# Fitting a nanobody to the strands of a plant phosphatase

How do you grip a protein surface where greasy side chains sit right beside polar ones? Burying hydrocarbon is generally favorable, but covering an amide or carboxylate strips away water that the binder may need to replace. That is the problem at this site, made largely of beta strands, on a protein-serine/threonine phosphatase from a flowering plant.

Target sequence: MSVYVLQGCTATALLIWFDQNKDCFAQCANLGDSACIMNVDGKPIAMTEDHRVVSTTERARIAKLGNPLKDGESRICGLNLCRMLGDKFLKEQDPRFSKEPYVSPVVQISKSCSAFALIASDGLWDVITAKKAAQLVLDYKERNMGQEISADGVADHVLSEARNLRTKDNTSVIFLDFDAMRMGR

Starting nanobody (VHH, 120 residues): QVQLQESGGGLVQAGGSLRLSCAASGSVYAIIAAGWYRQAPGKQRELLASINIFNYKKYADSVKDRFTISRDNAKNTVYLQINSLKPEDTAVYYCNSVLLIEAFDFEDYWGQGTQVTVSS

Backbone model:
Amino acid sequence: MSVYVLQGCTATALLIWFDQNKDCFAQCANLGDSACIMNVDGKPIAMTEDHRVVSTTERARIAKLGNPLKDGESRICGLNLCRMLGDKFLKEQDPRFSKEPYVSPVVQISKSCSAFALIASDGLWDVITAKKAAQLVLDYKERNMGQEISADGVADHVLSEARNLRTKDNTSVIFLDFDAMRMGR
Amino acid sequence: QVQLQESGGGLVQAGGSLRLSCAASGSVYAIIAAGWYRQAPGKQRELLASINIFNYKKYADSVKDRFTISRDNAKNTVYLQINSLKPEDTAVYYCNSVLLIEAFDFEDYWGQGTQVTVSS
Repeated sequence: MSVYVLQGCTATALLIWFDQNKDCFAQCANLGDSACIMNVDGKPIAMTEDHRVVSTTERARIAKLGNPLKDGESRICGLNLCRMLGDKFLKEQDPRFSKEPYVSPVVQISKSCSAFALIASDGLWDVITAKKAAQLVLDYKERNMGQEISADGVADHVLSEARNLRTKDNTSVIFLDFDAMRMGR
Repeated sequence: QVQLQESGGGLVQAGGSLRLSCAASGSVYAIIAAGWYRQAPGKQRELLASINIFNYKKYADSVKDRFTISRDNAKNTVYLQINSLKPEDTAVYYCNSVLLIEAFDFEDYWGQGTQVTVSS
């Protein structure tokens, strides 16, 4: 059972659990613009929503409040995020700000599936697609086949590629290997 | 010190209802997951219902039509509503919770149990 918090004013948390039959499940919640993807037998699954003002889902949420943003508006009260922890003063002044996280559907991970998850700040996702990140993970595991591969080593590999693409210094990556987790019982 | 305390048990006639409570006390930031179990004399402890921090709920088939699990995060409390009670529901009911203690510490706790007795 694991819970992760990536950023001070934004958060992404991935919960993993096993039921009494030892079936594996994952569910994610996020608040802000950090993101989690999963890969199950090569198939990508987005586990988070983007909570920036420019995102389609946030603009739709705000429109339902009765004061939709105009095309081209990318900030509310000078901020490019509309969901975050803290900032109680802003939430009291403008109802378009929210502290309500997005919560993903539950994903069941079959015992026969190979699966992993990546949780990262926007510094990664601004420069590397989910598809490319998955390729980096798979290539790294293939090159190091026959050796013990740590989650930190995979995360560092992905982060190194983001830095080669000149992303910002405040970039963080967490990697979870569901295959290794199931073997550790 | 962190503790789980069940309450809400007692004697009830068949067909009646009770609401069981499991309150976490002490320095608890959150209930990550919780489950309600019961154990009748001479029987193994069985899982009845579970709930996680994202409000995902699961029930044993034997009780899914009659029991409802819920949570109140402000009170660090998990509830089990037990309806249409039958004499075979007589047991000690236990709460088990995974609690977030201090910023990075997750611990698994059991309550002491609350007796439910259903008379015919």

All structures are modelled, and changes in binding are judged by prediction, with nothing measured at the bench. Numbering runs sequentially along each chain, without an antibody numbering scheme.

Initially, the binder's CDR2 carries the interface. Its Phe54 lies against target Leu15, Gln27, Cys28, Ala29 and Val103, and its Tyr56 against target Trp17 and Val106. Binder Asn52 touches Leu15 and hydrogen bonds to Gln27, while binder Lys58 forms a salt bridge with target Asp19. Each variant is compared with its parent, the best design up to that point.

## Ala33 to Met

Changing Ala33 to Met in CDR1 gives a variant that scores above the starting design. Alanine makes no consistent contact, whereas methionine reaches target Trp17, and binder Leu47 gains a backbone hydrogen bond to target Gln20. A flexible, nonpolar side chain suits an indole ring, so the gain plausibly comes from filling that gap. This becomes the parent.

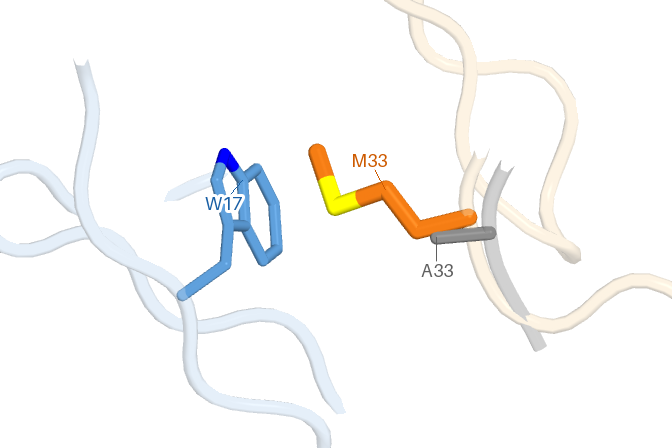
Ala33 to Met beside target Trp17, with the old side chain gray, the new one orange and target residues blue. Only one of the repeated predictions is pictured each time, with dashes for its possible hydrogen bonds; some don't hold up in repeat predictions, and the text doesn't count them.

## Phe54 to Leu

With Leu replacing Phe54 in CDR2, the design scores below the parent. Leucine keeps target Gln27, Ala29 and Val103 but loses Leu15, and both the Leu47 hydrogen bond and the Lys58 salt bridge disappear. Being hydrophobic is apparently not enough, perhaps because leucine cannot span the patch as a ring does.

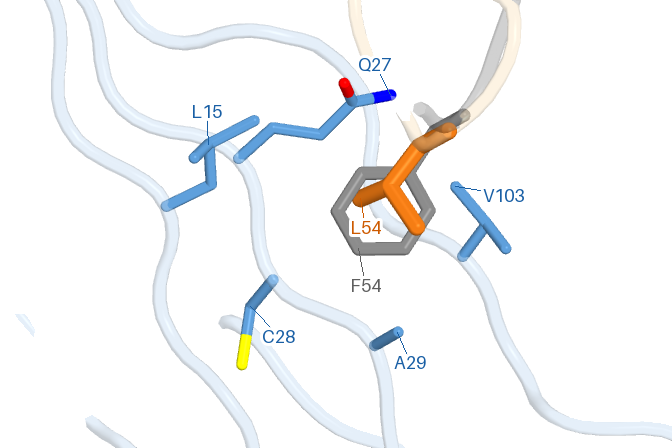
Phe54 to Leu among target Leu15, Gln27, Cys28, Ala29 and Val103.

## Phe54 to Arg

Mutating Phe54 to Arg scores far below the parent. The complex has no reliable predicted arrangement, so there are no new contacts to read. A likely cause is the cost of burying a charge where phenylalanine covers target Leu15, Ala29 and Val103. Phe54 stays.

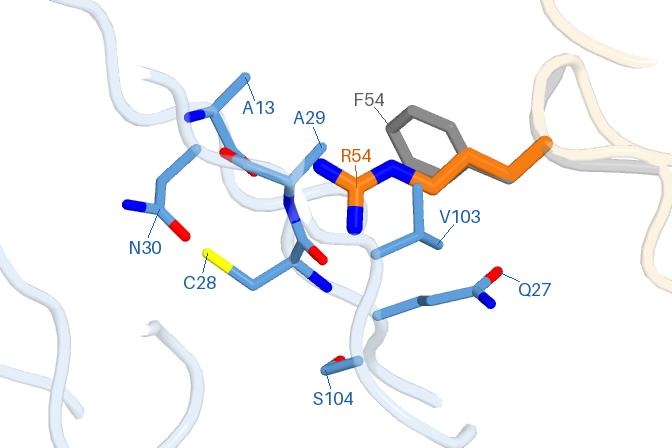
Phe54 to Arg, overlaid on the parent's pose, near target residues including Gln27, Ala29 and Val103.

## Phe54 to Trp and Val98 to Asn

Together, Phe54 to Trp and Val98 to Asn score above the parent. Tryptophan keeps the parent's contacts with target Leu15, Gln27, Ala29 and Val103 and adds Cys28. In CDR3, Asn98 rests against target Val3, where valine had no stable partner. Framework Tyr37 also gains a hydrogen bond to the backbone of target Met1.

A broader ring fits the idea that position 54 needs to cover area, but the credit cannot be divided between the mutations. Both carry forward.

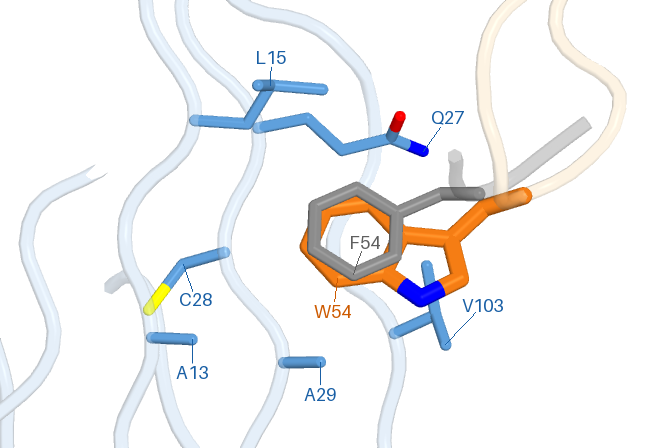
Phe54 to Trp against target Ala13, Leu15, Gln27, Cys28, Ala29 and Val103.

## Glu102 to Arg

Glu102 to Arg, a charge reversal in CDR3, scores about level with the parent. Neither side chain holds a contact with the target, which probably explains the indifference. Glutamate is retained.

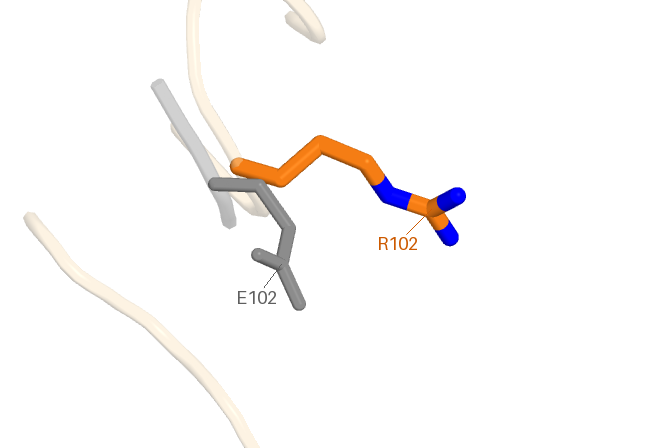
Glu102 to Arg, with no target residue near enough to draw.

## Met33 to Ser

The Met33 to Ser variant scores far below the parent. In the parent, methionine now touches target Met1 and Val3 as well as Trp17; with serine, no dependable binding pose emerges. A short, polar side chain presumably leaves that hydrophobic cluster unfilled. Alanine did allow a pose in the starting design, so the hydroxyl or the intervening mutations may also matter.

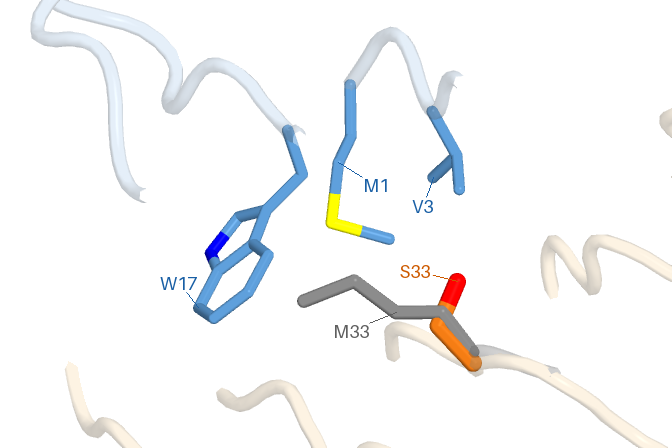
Met33 to Ser, superimposed on the parent's pose, with target Met1, Val3 and Trp17.

## Met33 to Arg and Trp54 to Leu

Combining Met33 to Arg with Trp54 to Leu also scores far below the parent. The binder cannot be placed with confidence. Arginine would bring charge to target Met1, Val3 and Trp17, while leucine would cover less of the patch around Leu15. Leucine has already fared poorly against phenylalanine here, but arginine's share of the loss is unknown.

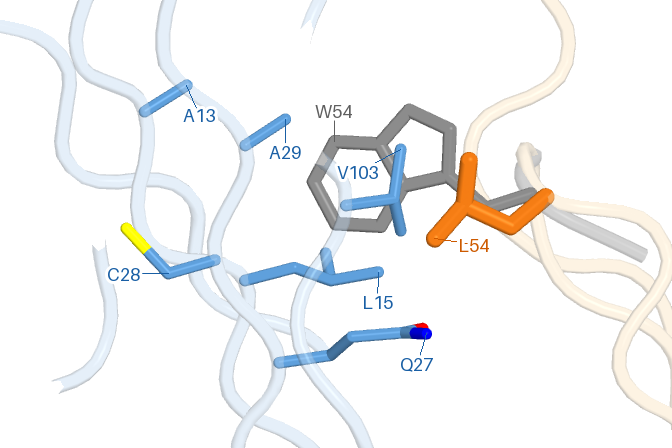
Trp54 to Leu, laid over the parent's pose, near target residues including Leu15, Gln27 and Val103.

## Ser50 to Val

Swapping Ser50 for Val in CDR2 leaves the design scoring roughly even with the parent. Serine touches target Met1, valine has no lasting contact, and the salt bridge from binder Lys58 to target Asp19 drops out. Losing these at little cost hints that neither is essential. The parent is unchanged.

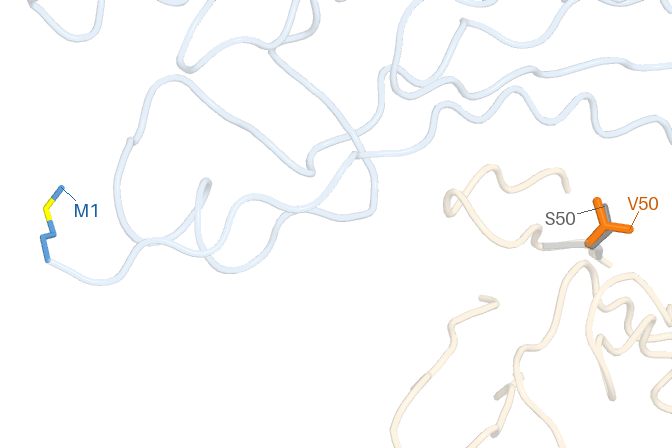
Ser50 to Val next to target Met1.

## Tyr56 to Met

When Tyr56 in CDR2 becomes Met, the design scores far below the parent. Methionine still meets target Val106 but no longer Trp17, and binder Tyr37 loses its hydrogen bond to target Met1. Tyrosine's flat, rigid ring seems to bridge Trp17 and Val106 in a way that a flexible chain does not.

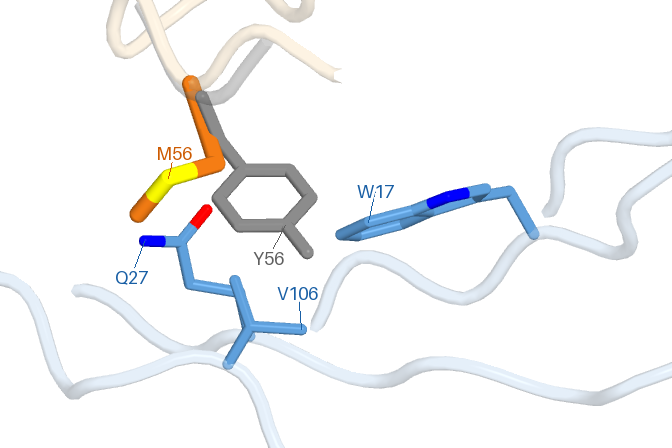
Tyr56 to Met near target Trp17, Gln27 and Val106.

## Ile32 to Tyr

Ile32 to Tyr, in CDR1, scores far below the parent. Isoleucine only grazes target Val3, Val5 and Leu15, and the tyrosine variant yields no trustworthy pose. One reading is that the space is too tight for a ring, so a light contact need not mean room to grow.

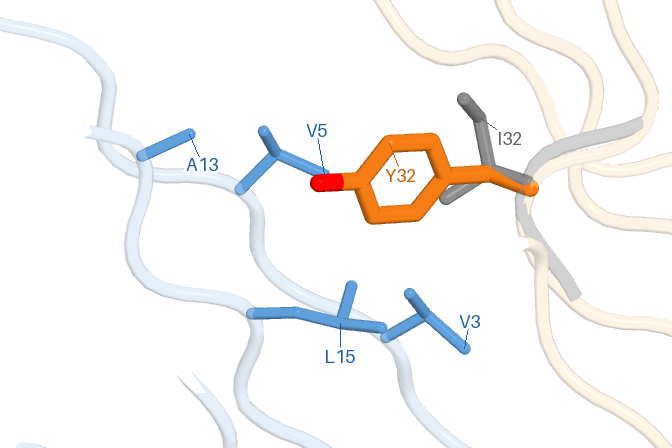
Ile32 to Tyr, placed on the parent's pose, with target Val3, Val5, Ala13 and Leu15.

## Met33 to Phe and Lys58 to Asp

This pair, Met33 to Phe and Lys58 to Asp, scores below the parent. Phenylalanine keeps methionine's partners, target Met1, Val3 and Trp17. Aspartate gives up lysine's salt bridge and its contact with target Phe25, and sets a negative charge near target Asp19. The hydrogen bonds from binder Tyr37 and Leu47 also vanish. Repulsion is the obvious suspect, although phenylalanine is not tested alone. Neither mutation is kept.

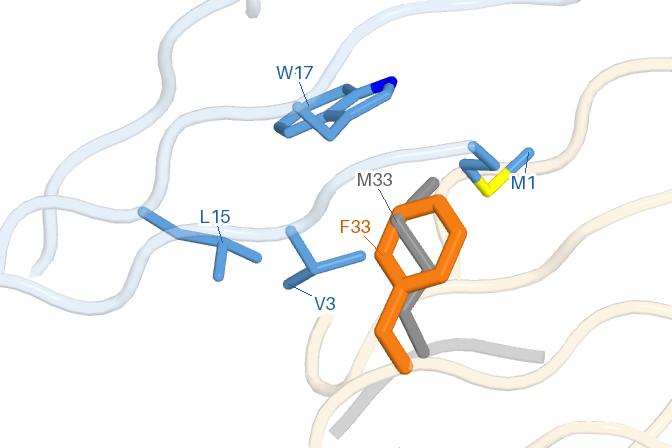
Met33 to Phe beside target Met1, Val3, Leu15 and Trp17.

## Phe106 to Trp

Replacing the binder's Phe106 with Trp scores much the same as the parent. Phenylalanine in this CDR3 position leans on target Val5, whereas tryptophan finds no regular partner. That contact therefore looks peripheral, and Phe106 remains.

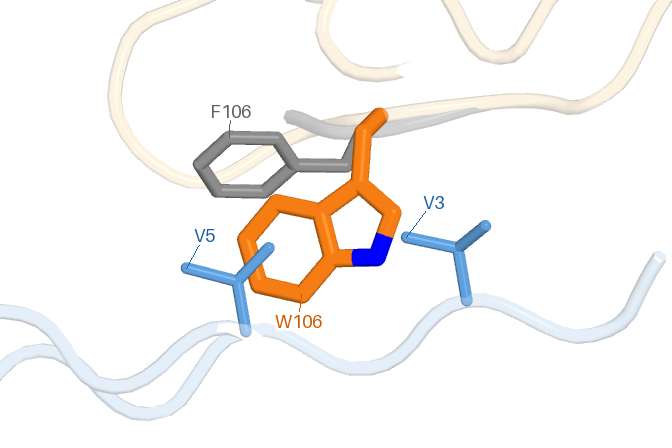
Phe106 to Trp near target Val3 and Val5.

## Ala34 to Lys and Lys58 to Leu

A variant carrying Ala34 to Lys and Lys58 to Leu scores far below the parent. Its pose is too uncertain to interpret. In the parent, CDR1 Ala34 just brushes target Met1, and Lys58 engages target Asp19 and Phe25. Position 34 typically points into a nanobody's core, where lysine would be disruptive, but leucine could also fit poorly at 58.

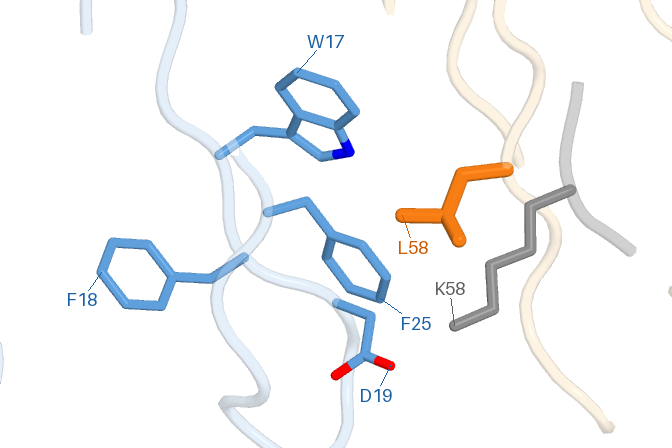
Lys58 to Leu, overlaid on the parent's pose, with target Trp17, Phe18, Asp19 and Phe25.

## Ser50 to Asn and Tyr56 to Asn

Mutating both Ser50 and Tyr56 to Asn scores below the parent. Asn50 loses target Met1, Asn56 keeps target Val106 but loses Trp17, and the Tyr37 hydrogen bond goes. The echo of Tyr56 to Met points toward the missing ring, though the contacts do not explain why this drop is smaller.

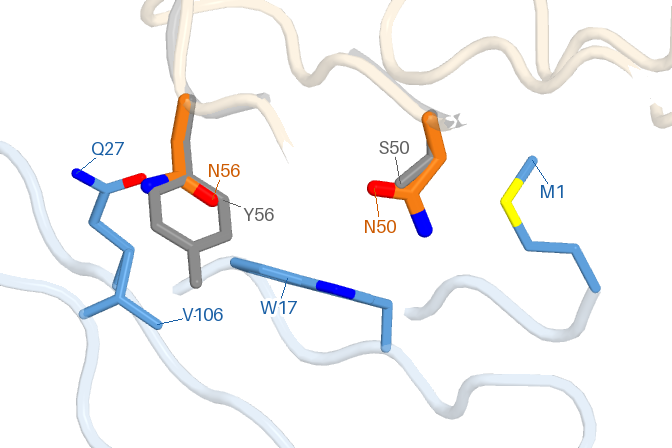
Tyr56 to Asn and Ser50 to Asn, with target Met1, Trp17, Gln27 and Val106.

## Lys58 to Met

On its own, Lys58 to Met scores above the parent. Methionine forfeits the salt bridge to target Asp19, keeps Phe25 and adds Trp17. An exposed salt bridge often contributes little because water competes for both charges, so an unbranched, neutral chain against two aromatic rings is plausibly the better trade. The mutation is kept.

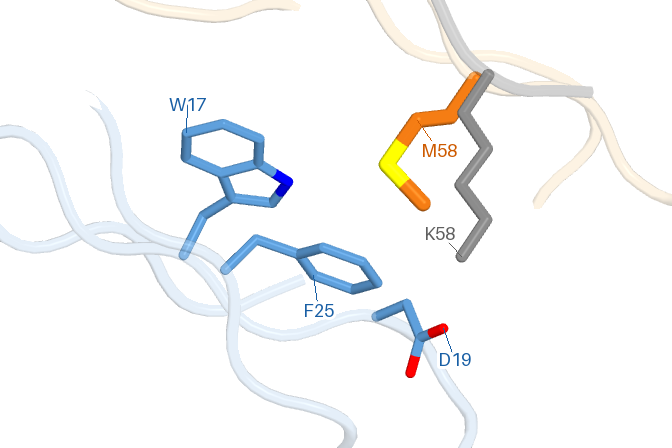
Lys58 to Met beside target Trp17, Asp19 and Phe25.

## What this target wants from a binder

The best design carries Met33, Trp54, Met58 and Asn98. It scores far above the start, with moderate confidence in its predicted interface.

Final sequence: QVQLQESGGGLVQAGGSLRLSCAASGSVYAIIMAGWYRQAPGKQRELLASINIWNYKMYADSVKDRFTISRDNAKNTVYLQINSLKPEDTAVYYCNSNLLIEAFDFEDYWGQGTQVTVSS

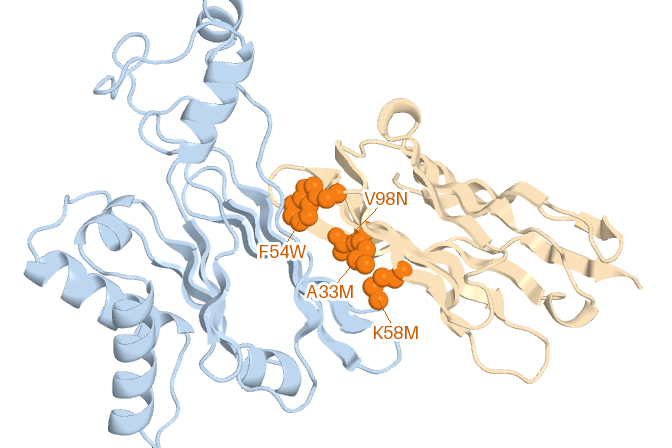
The final complex, with the target pale blue, the binder pale orange and side chains that differ from the start as orange spheres.

The predictions favor surrounding target Trp17 with methionines at binder positions 33 and 58 and a tyrosine at 56. These also reach target Met1 and Val3, Phe25, and Val106, respectively. Position 54 prefers a broad aromatic ring over target Leu15, Ala29 and Val103, with tryptophan adopted alongside Asn98. Binder Asn52 and Tyr37 supply hydrogen bonds to target Gln27 and the Met1 backbone, though neither is tested by mutation.

The predictions disfavor leucine or arginine at 54, serine at 33, tyrosine at 32 and removing the ring at 56. Paired mutations suggest, less firmly, avoiding a charge at 33 or 34 and an acid facing target Asp19. The single swaps tried at binder positions 50, 102 and 106 make little difference. Overall, well-fitted nonpolar and aromatic contacts are expected to contribute more to binding here than the charge pair with Asp19.